Fitting a nanobody to a RelE/ParE family toxin

The site on this type II toxin-antitoxin system RelE/ParE family toxin from Parabacteroides poses a mixed chemical problem. A helical face sets greasy side chains next to positive charges, while a neighboring strand and loop offer backbone groups for hydrogen bonding. The binder, a nanobody, has to suit both surfaces at once. All structures and binding changes here are computed predictions, not observations.

Target: MAKIIEWTPTAQHNIEQITFFYQPLSSLYTAKLIRLLKASIDLLETNPQLGFVEPLLESCQVCFRSLVVGYYKIVYWIDRDIIYIAHIFDCRQSPDKLKEIAN

Starting nanobody: EVQLVESGGGLVQPGGSLRLSCAASGFTGIILFAAWFRQAPGKEREFVAQSLIGEPPEYGASVVGRFTMSRDDSKNTVYLQMNSLRAEDTAVYYCAAVVVGSRPGGLEYWGQGTLVTVSS

The two are predicted to dock like this:
């Protein structure tokens, strides 16, 4: 049974930041990247466990999973029939920044 | 490590058909996006076809109506069915893909190509 995708305010902001940064540099690249990220997230509706359990967030009460597309990690968790998109993380940043999203 | 391997190229007469395959391996996941490009000697690389998962394929103007792109996700393989081949279709055909995987890295991966020769 398909899950419902819920975007957190943080994940929505991450997409907006990516768009804002890249759109002036290349509108074609930005459109391609956003389309790919959204298509990856849509796969979770019928493949909720496609991502791996996120080892950097194993100490959290919530079990985070991650999908990787290029340099981006889509961090999410599953609560019954809902998949919450927690963060769209640029892996070129310090891993410590990822740990900060847990709290 | 993600690898793309093209196959199915060869020599064919004008008006003939070939089916190219691009098999992706070295990752846990699926092909999210794939594209075919071609390059004839001394010419720039030309877009042929592309497919984003869940959407219909898109084609270059020079091949629309003659080429059909398809995929088999259980094998992580994409295909290019080339019909009504012409001498102008002679080129090395390259597959490019974006995958959903477990390792951060480059966005696109490329195969090494397969040669298609259309000649009497």
């Amino acid at each position: 049974m398909a899950k419902i995708i819920e975007w957190t305010p943080t994940a929505q902001h991450n997409i907006e930041q990516i768009t804002f940064f890249y759109q002036p540099l290349s509108s074609l690249y930005t459109a391609k990247l956003i389309r790919l990220l959204k298509a990856s997230i849509d796969l979770l509706e019928t493949n909720p466990q496609l991502g791996f359990v996120e080892p950097l967030l194993e100490s959290c009460q919530v079990c985070f999973r991650s999908l990787v597309v290029g340099y981006y990690k889509i961090v999410y968790w599953i609560d019954r029939d809902i998949i919450y998109i927690a963060h769209i993380f640029d892996c070129r940043q310090s891993p410590d920044k990822l740990k900060e999203i847990a709290n | 490590e993600v690898q793309l391997v093209e196959s199915g190229g060869g020599l064919v007469q004008p008006g003939g058909s070939l089916r190219l395959s691009c098999a992706a391996s070295g990752f846990t996941g699926i092909i999210l996006f794939a594209a075919w490009f071609r390059q004839a000697p001394g010419k720039e690389r030309e877009f042929v076809a592309q497919s984003l998962i869940g959407e219909p394929p898109e084609y270059g103007a020079s091949v629309v109506g003659r080429f059909t792109m398809s995929r088999d996700d259980s094998k992580n393989t994409v295909y290019l069915q080339m019909n009504s081949l012409r001498a102008e279709d002679t080129a090395v055909y390259y597959c490019a893909a974006v995958v959903v995987g477990s390792r951060p890295g480059g966005l696109e991966y490329w195969g090494q190509g397969t040669l298609v020769t259309v000649s009497s």

Numbering runs sequentially along each chain, without an antibody scheme, and all mutations are in the binder. The starting design, which is the first lead, covers the target's helical L36, A39 and L43 with hydrophobic side chains and pairs glutamates with target K32 and R35. Its CDR3 hydrogen-bonds to the backbone of target V68, G70 and Y71.

The first candidate combines L52->Q, V98->F and P104->I, for a large predicted loss. In the current lead, binder L52 in CDR2 rests on target R35 and A39, while in CDR3, V98 meets target L36 and P104 meets target V68 and C91. The variant has no reliable pose, so its new contacts are unknown.

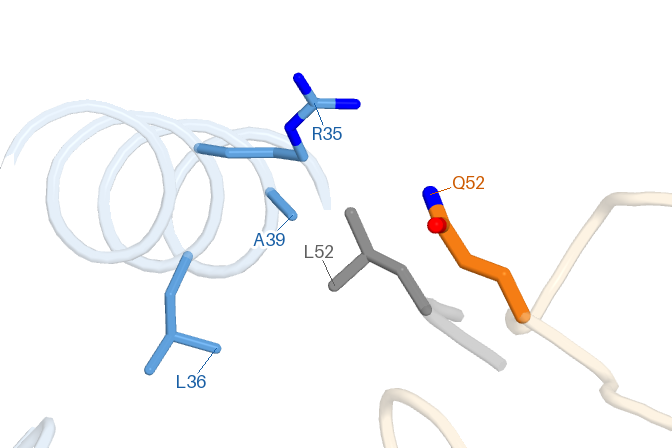
L52->Q near target R35, L36 and A39, with the old side chain gray, the new one orange and target residues blue. Throughout, dashed lines are the polar contacts of just the one model drawn; only those that persist from model to model count as bonds in the text.

V98->L, V100->M and P104->L are together expected to reduce affinity sharply. Binder V100 normally lies against target L67 and V69. All three replacements are hydrophobic but larger, so crowding in CDR3 is plausible, though the pose is too uncertain to show it.

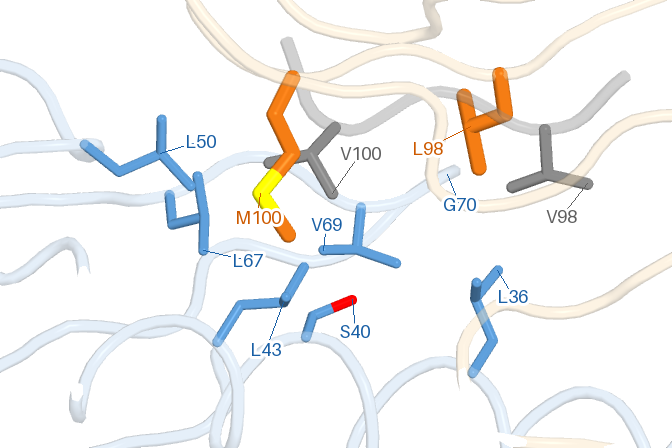
V100->M and V98->L with target L36, L67 and V69.

F33->S with L107->T brings a large predicted loss. Binder F33 in CDR1 and L107 in CDR3 both cover target L36. Small hydroxyl-bearing side chains probably shelter that leucine poorly, but no dependable pose emerges.

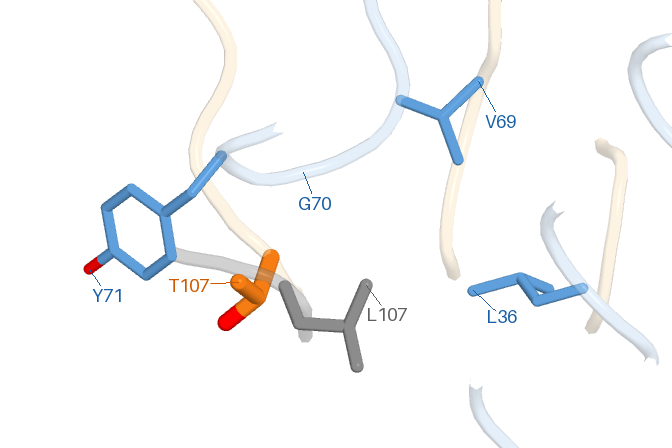
L107->T beside target L36, V69, G70 and Y71.

For S102->I and G105->L, the prediction is a steep loss. Binder I102 packs against target F52, as serine did. L105, however, only grazes the target, where glycine made backbone hydrogen bonds to G70 and Y71. Glycine may permit a close approach that leucine hinders.

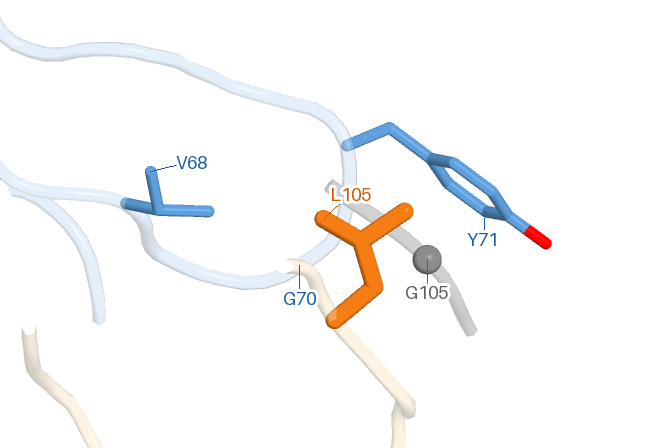
G105->L near target V68, G70 and Y71.

A candidate with E55->M, S102->G and L107->Y is expected to reduce affinity greatly. Methionine cannot reproduce the salt bridge from binder E55 in CDR2 to target R35, and the other mutations alter side chains that met target F52 and L36. With the pose unresolved, their shares cannot be separated.

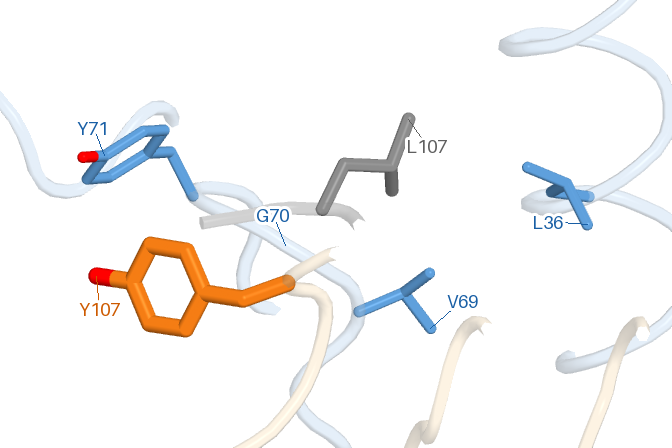
L107->Y laid onto the earlier pose, near target L36 and G70.

Pairing V100->P with G105->R gives a large predicted loss and no trustworthy pose. Proline restricts the backbone where valine met the target's strand, and arginine adds bulk where glycine bonded to the target's loop. Either could distort CDR3.

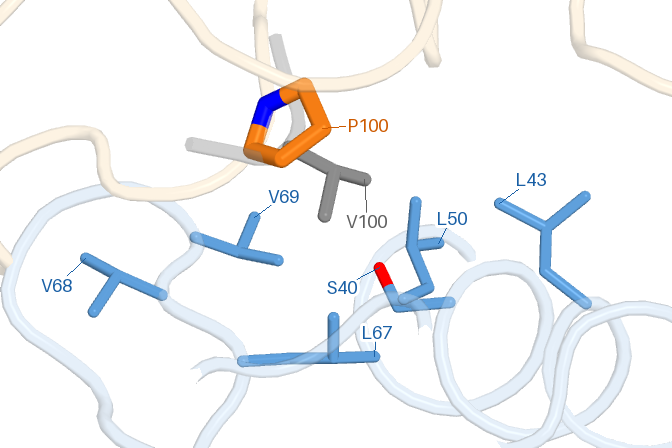
V100->P laid onto the earlier pose, near target L67, V68 and V69.

V99->L with G101->M yields a predicted gain and becomes the current lead. Binder L99, like valine, only brushes the target's strand, and M101 keeps glycine's backbone hydrogen bond to target V68. Binder L32 in CDR1 now also reaches target S40 and V69, while P104 leaves target V68 and G105 loses its bond to target Y71. The benefit may come from a resettling of the loops, since neither new side chain makes a substantial contact.

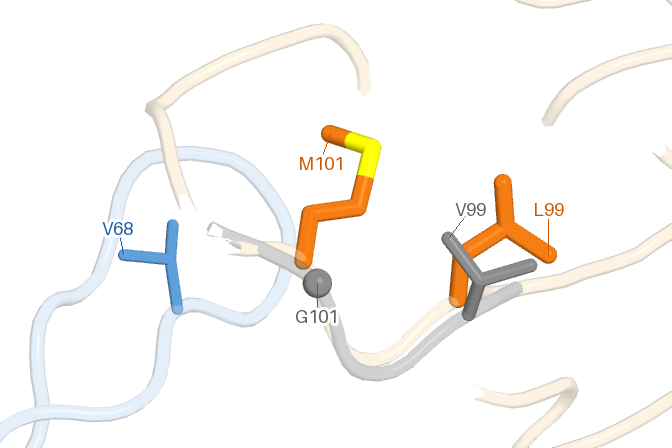
G101->M and V99->L beside target V68.

M101->G with L107->F is expected to reduce affinity markedly. The restored glycine loses the hydrogen bond to target V68, and position 107 shifts from target G70 to Y71. Binder I30 and F33 find new contacts, but L32, V98 and P104 lose target V69, L36 and C91, respectively. Glycine supported that bond in the starting design, so the aromatic ring may be what displaces the loop.

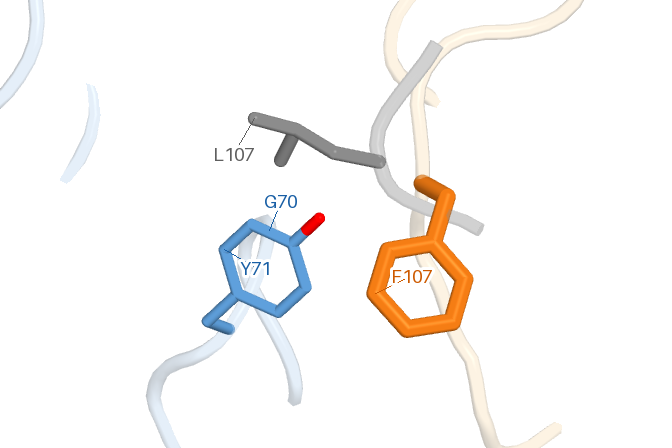
L107->F near target G70 and Y71, with the old binder laid onto the new pose.

Next come E55->D and V98->F, with a large predicted loss. Aspartate keeps the charge but has less reach toward target R35, and phenylalanine needs more room than valine beside target L36. Both explanations are tentative because the variant cannot be placed reliably.

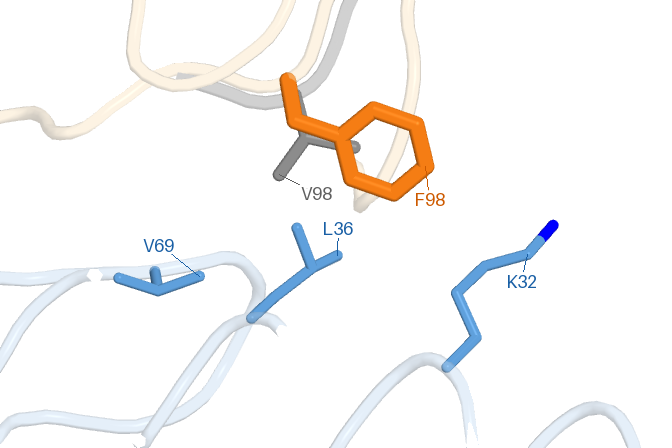
V98->F among target K32, L36 and V69.

The CDR2 pair L52->F and I53->L produces a heavy predicted loss. Binder F52 adds target L36 to the R35 and A39 contacts that leucine had, but L53 retains little of isoleucine's packing on target L43. Binder L32 also loses target S40 and V69. Extra contact at one spot seems to cost fit nearby.

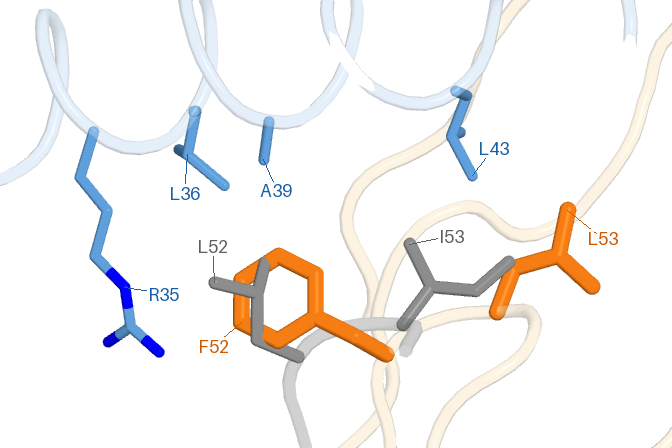
L52->F and I53->L with target R35, L36, A39 and L43.

I53->T, S102->T and G106->D are expected to enhance affinity, and all three pass into the current lead. The threonines preserve the contacts with target L43 and F52, respectively, and D106 stays at the fringe of target G70 and Y71, as glycine did. Binder E108 now packs against target K32 as well as pairing with its charge. These modest differences do not show which mutation helps.

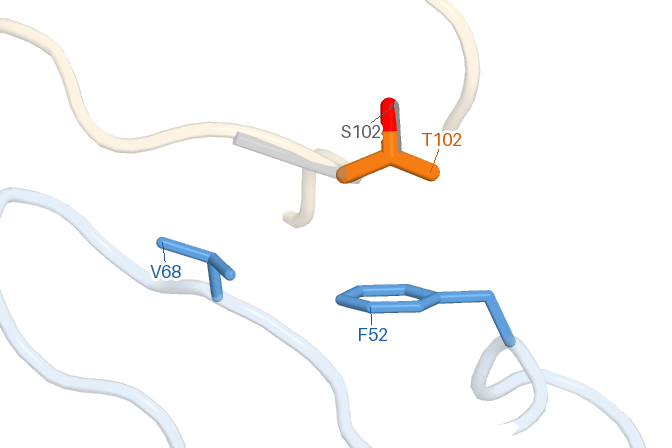
S102->T beside target F52 and V68.

A large predicted loss follows L52->N, V98->M and R103->D. Binder M98 reaches target K32 as well as L36, and position 103 remains peripheral. N52 makes no lasting contact, giving up leucine's hold on target R35 and A39. Binder F33 gains target A39, but the salt bridge from E55 disappears, as do L32's packing on target V69 and E108's on target K32. Leucine may help seat CDR2 so that its glutamate meets the arginine.

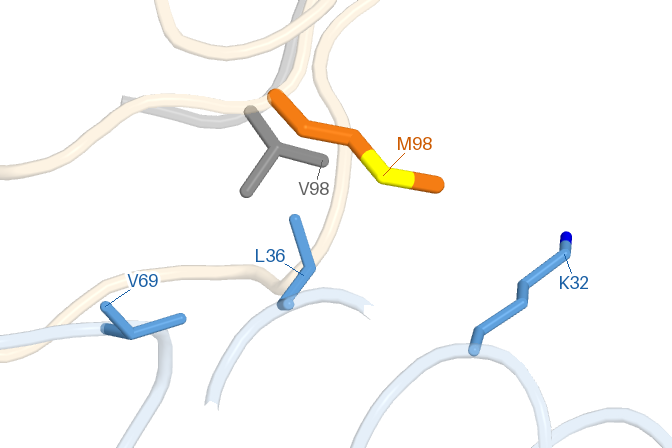
V98->M among target K32, L36 and V69.

L52->P and P104->K are expected to reduce affinity severely. One puts a backbone constraint where leucine met the target's helix, and the other trades a compact ring against target Y71 and C91 for a flexible, charged chain. No reliable pose shows where either ends up.

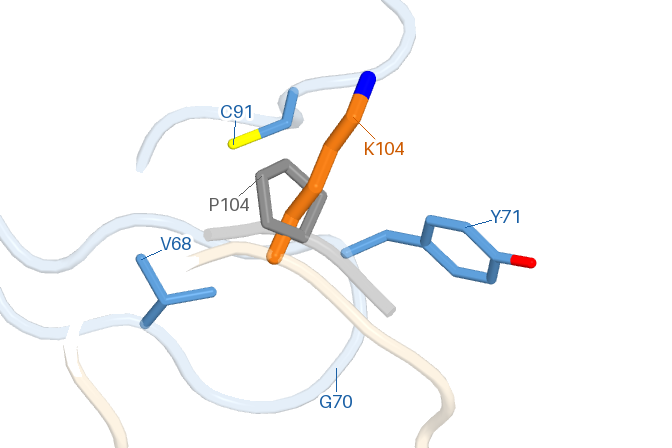
P104->K near target V68, G70, Y71 and C91.

With L99->Y and D106->L, the predicted loss is large and the pose uncertain. Both CDR3 positions only skim the target in the current lead, so their contacts do not explain the result. They may matter to the loop's own shape.

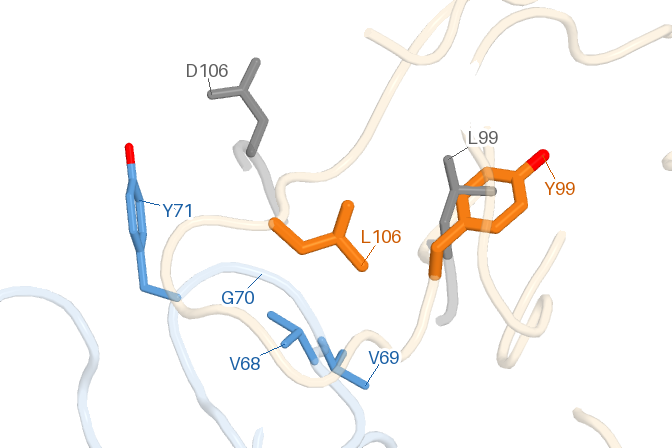
D106->L and L99->Y laid onto the earlier pose, near target V68, V69, G70 and Y71.

Combining L32->A, M101->G and L107->Y leads to a large predicted loss. Binder L32 spanned target L36, A39, S40 and V69, whereas alanine scarcely reaches the helix. G101 keeps the bond to target V68, but Y107 lies on target G70 instead of L36. Despite new contacts from binder I30, L52 and T53, F33 leaves target L36 and E108 loses its salt bridge. The binder appears to shift as its hydrophobic center thins.

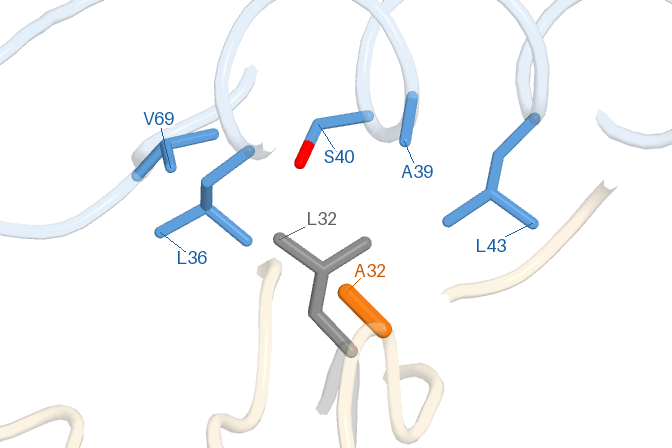
L32->A with target L36, A39, S40, L43 and V69.

L32->Y, V100->P and T102->H are expected to reduce affinity drastically. Rings replace the side chains that met the target's helix, its strand at L67, and its F52. They may fit these spaces badly, although no credible pose is available to check.

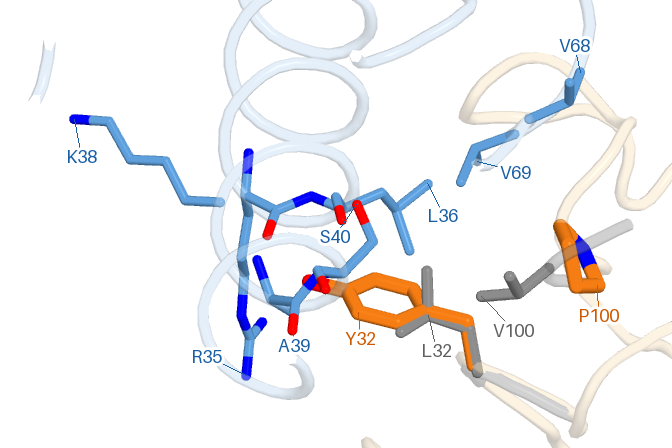
L32->Y and V100->P laid onto the earlier pose, near target L36, A39, S40 and V69.

G105->D with E108->N gives a large predicted loss. Binder D105 keeps the backbone hydrogen bond to target G70, and L107 gains target V69. Neutral N108, however, loses both the packing and the salt bridge with target K32. The missing charge pair is the likeliest cause, though it is not tested alone.

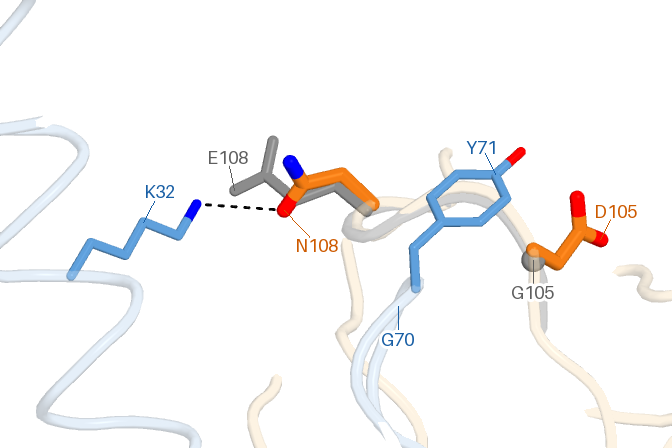
E108->N and G105->D with target K32, G70 and Y71.

The best design overall carries I53->T, V99->L, G101->M, S102->T and G106->D. It shows a large predicted gain over the start, with a confidently modelled interface.

Final nanobody: EVQLVESGGGLVQPGGSLRLSCAASGFTGIILFAAWFRQAPGKEREFVAQSLTGEPPEYGASVVGRFTMSRDDSKNTVYLQMNSLRAEDTAVYYCAAVLVMTRPGDLEYWGQGTLVTVSS

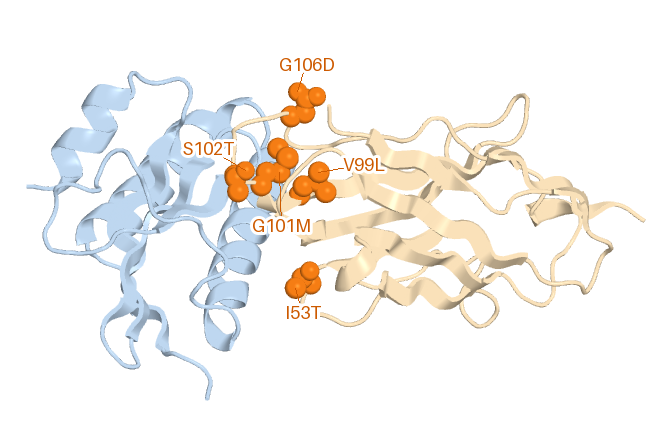
The final complex, with the target pale blue, the binder pale orange and side chains that differ from the start as orange spheres.

The predictions favor a hydrophobic center in which binder L32, F33, V98 and L107 surround target L36, with binder L52 against target R35 and A39. On its flanks, they favor glutamates at binder 55 and 108 to pair with target R35 and K32. Along the target's strand and loops, they favor binder V100 on L67, P104 on Y71 and C91, and backbone hydrogen bonds from M101 and G105 to V68 and G70. Threonines at binder 53 and 102 suit target L43 and F52, and L99 and D106 are kept at the margin.

Because mutations always come in groups, the warnings are provisional. The predictions disfavor shrinking the hydrophobic center, enlarging binder 98, putting aromatics at 107, replacing L52, V100, P104 or G105, and shortening or neutralizing the two glutamates.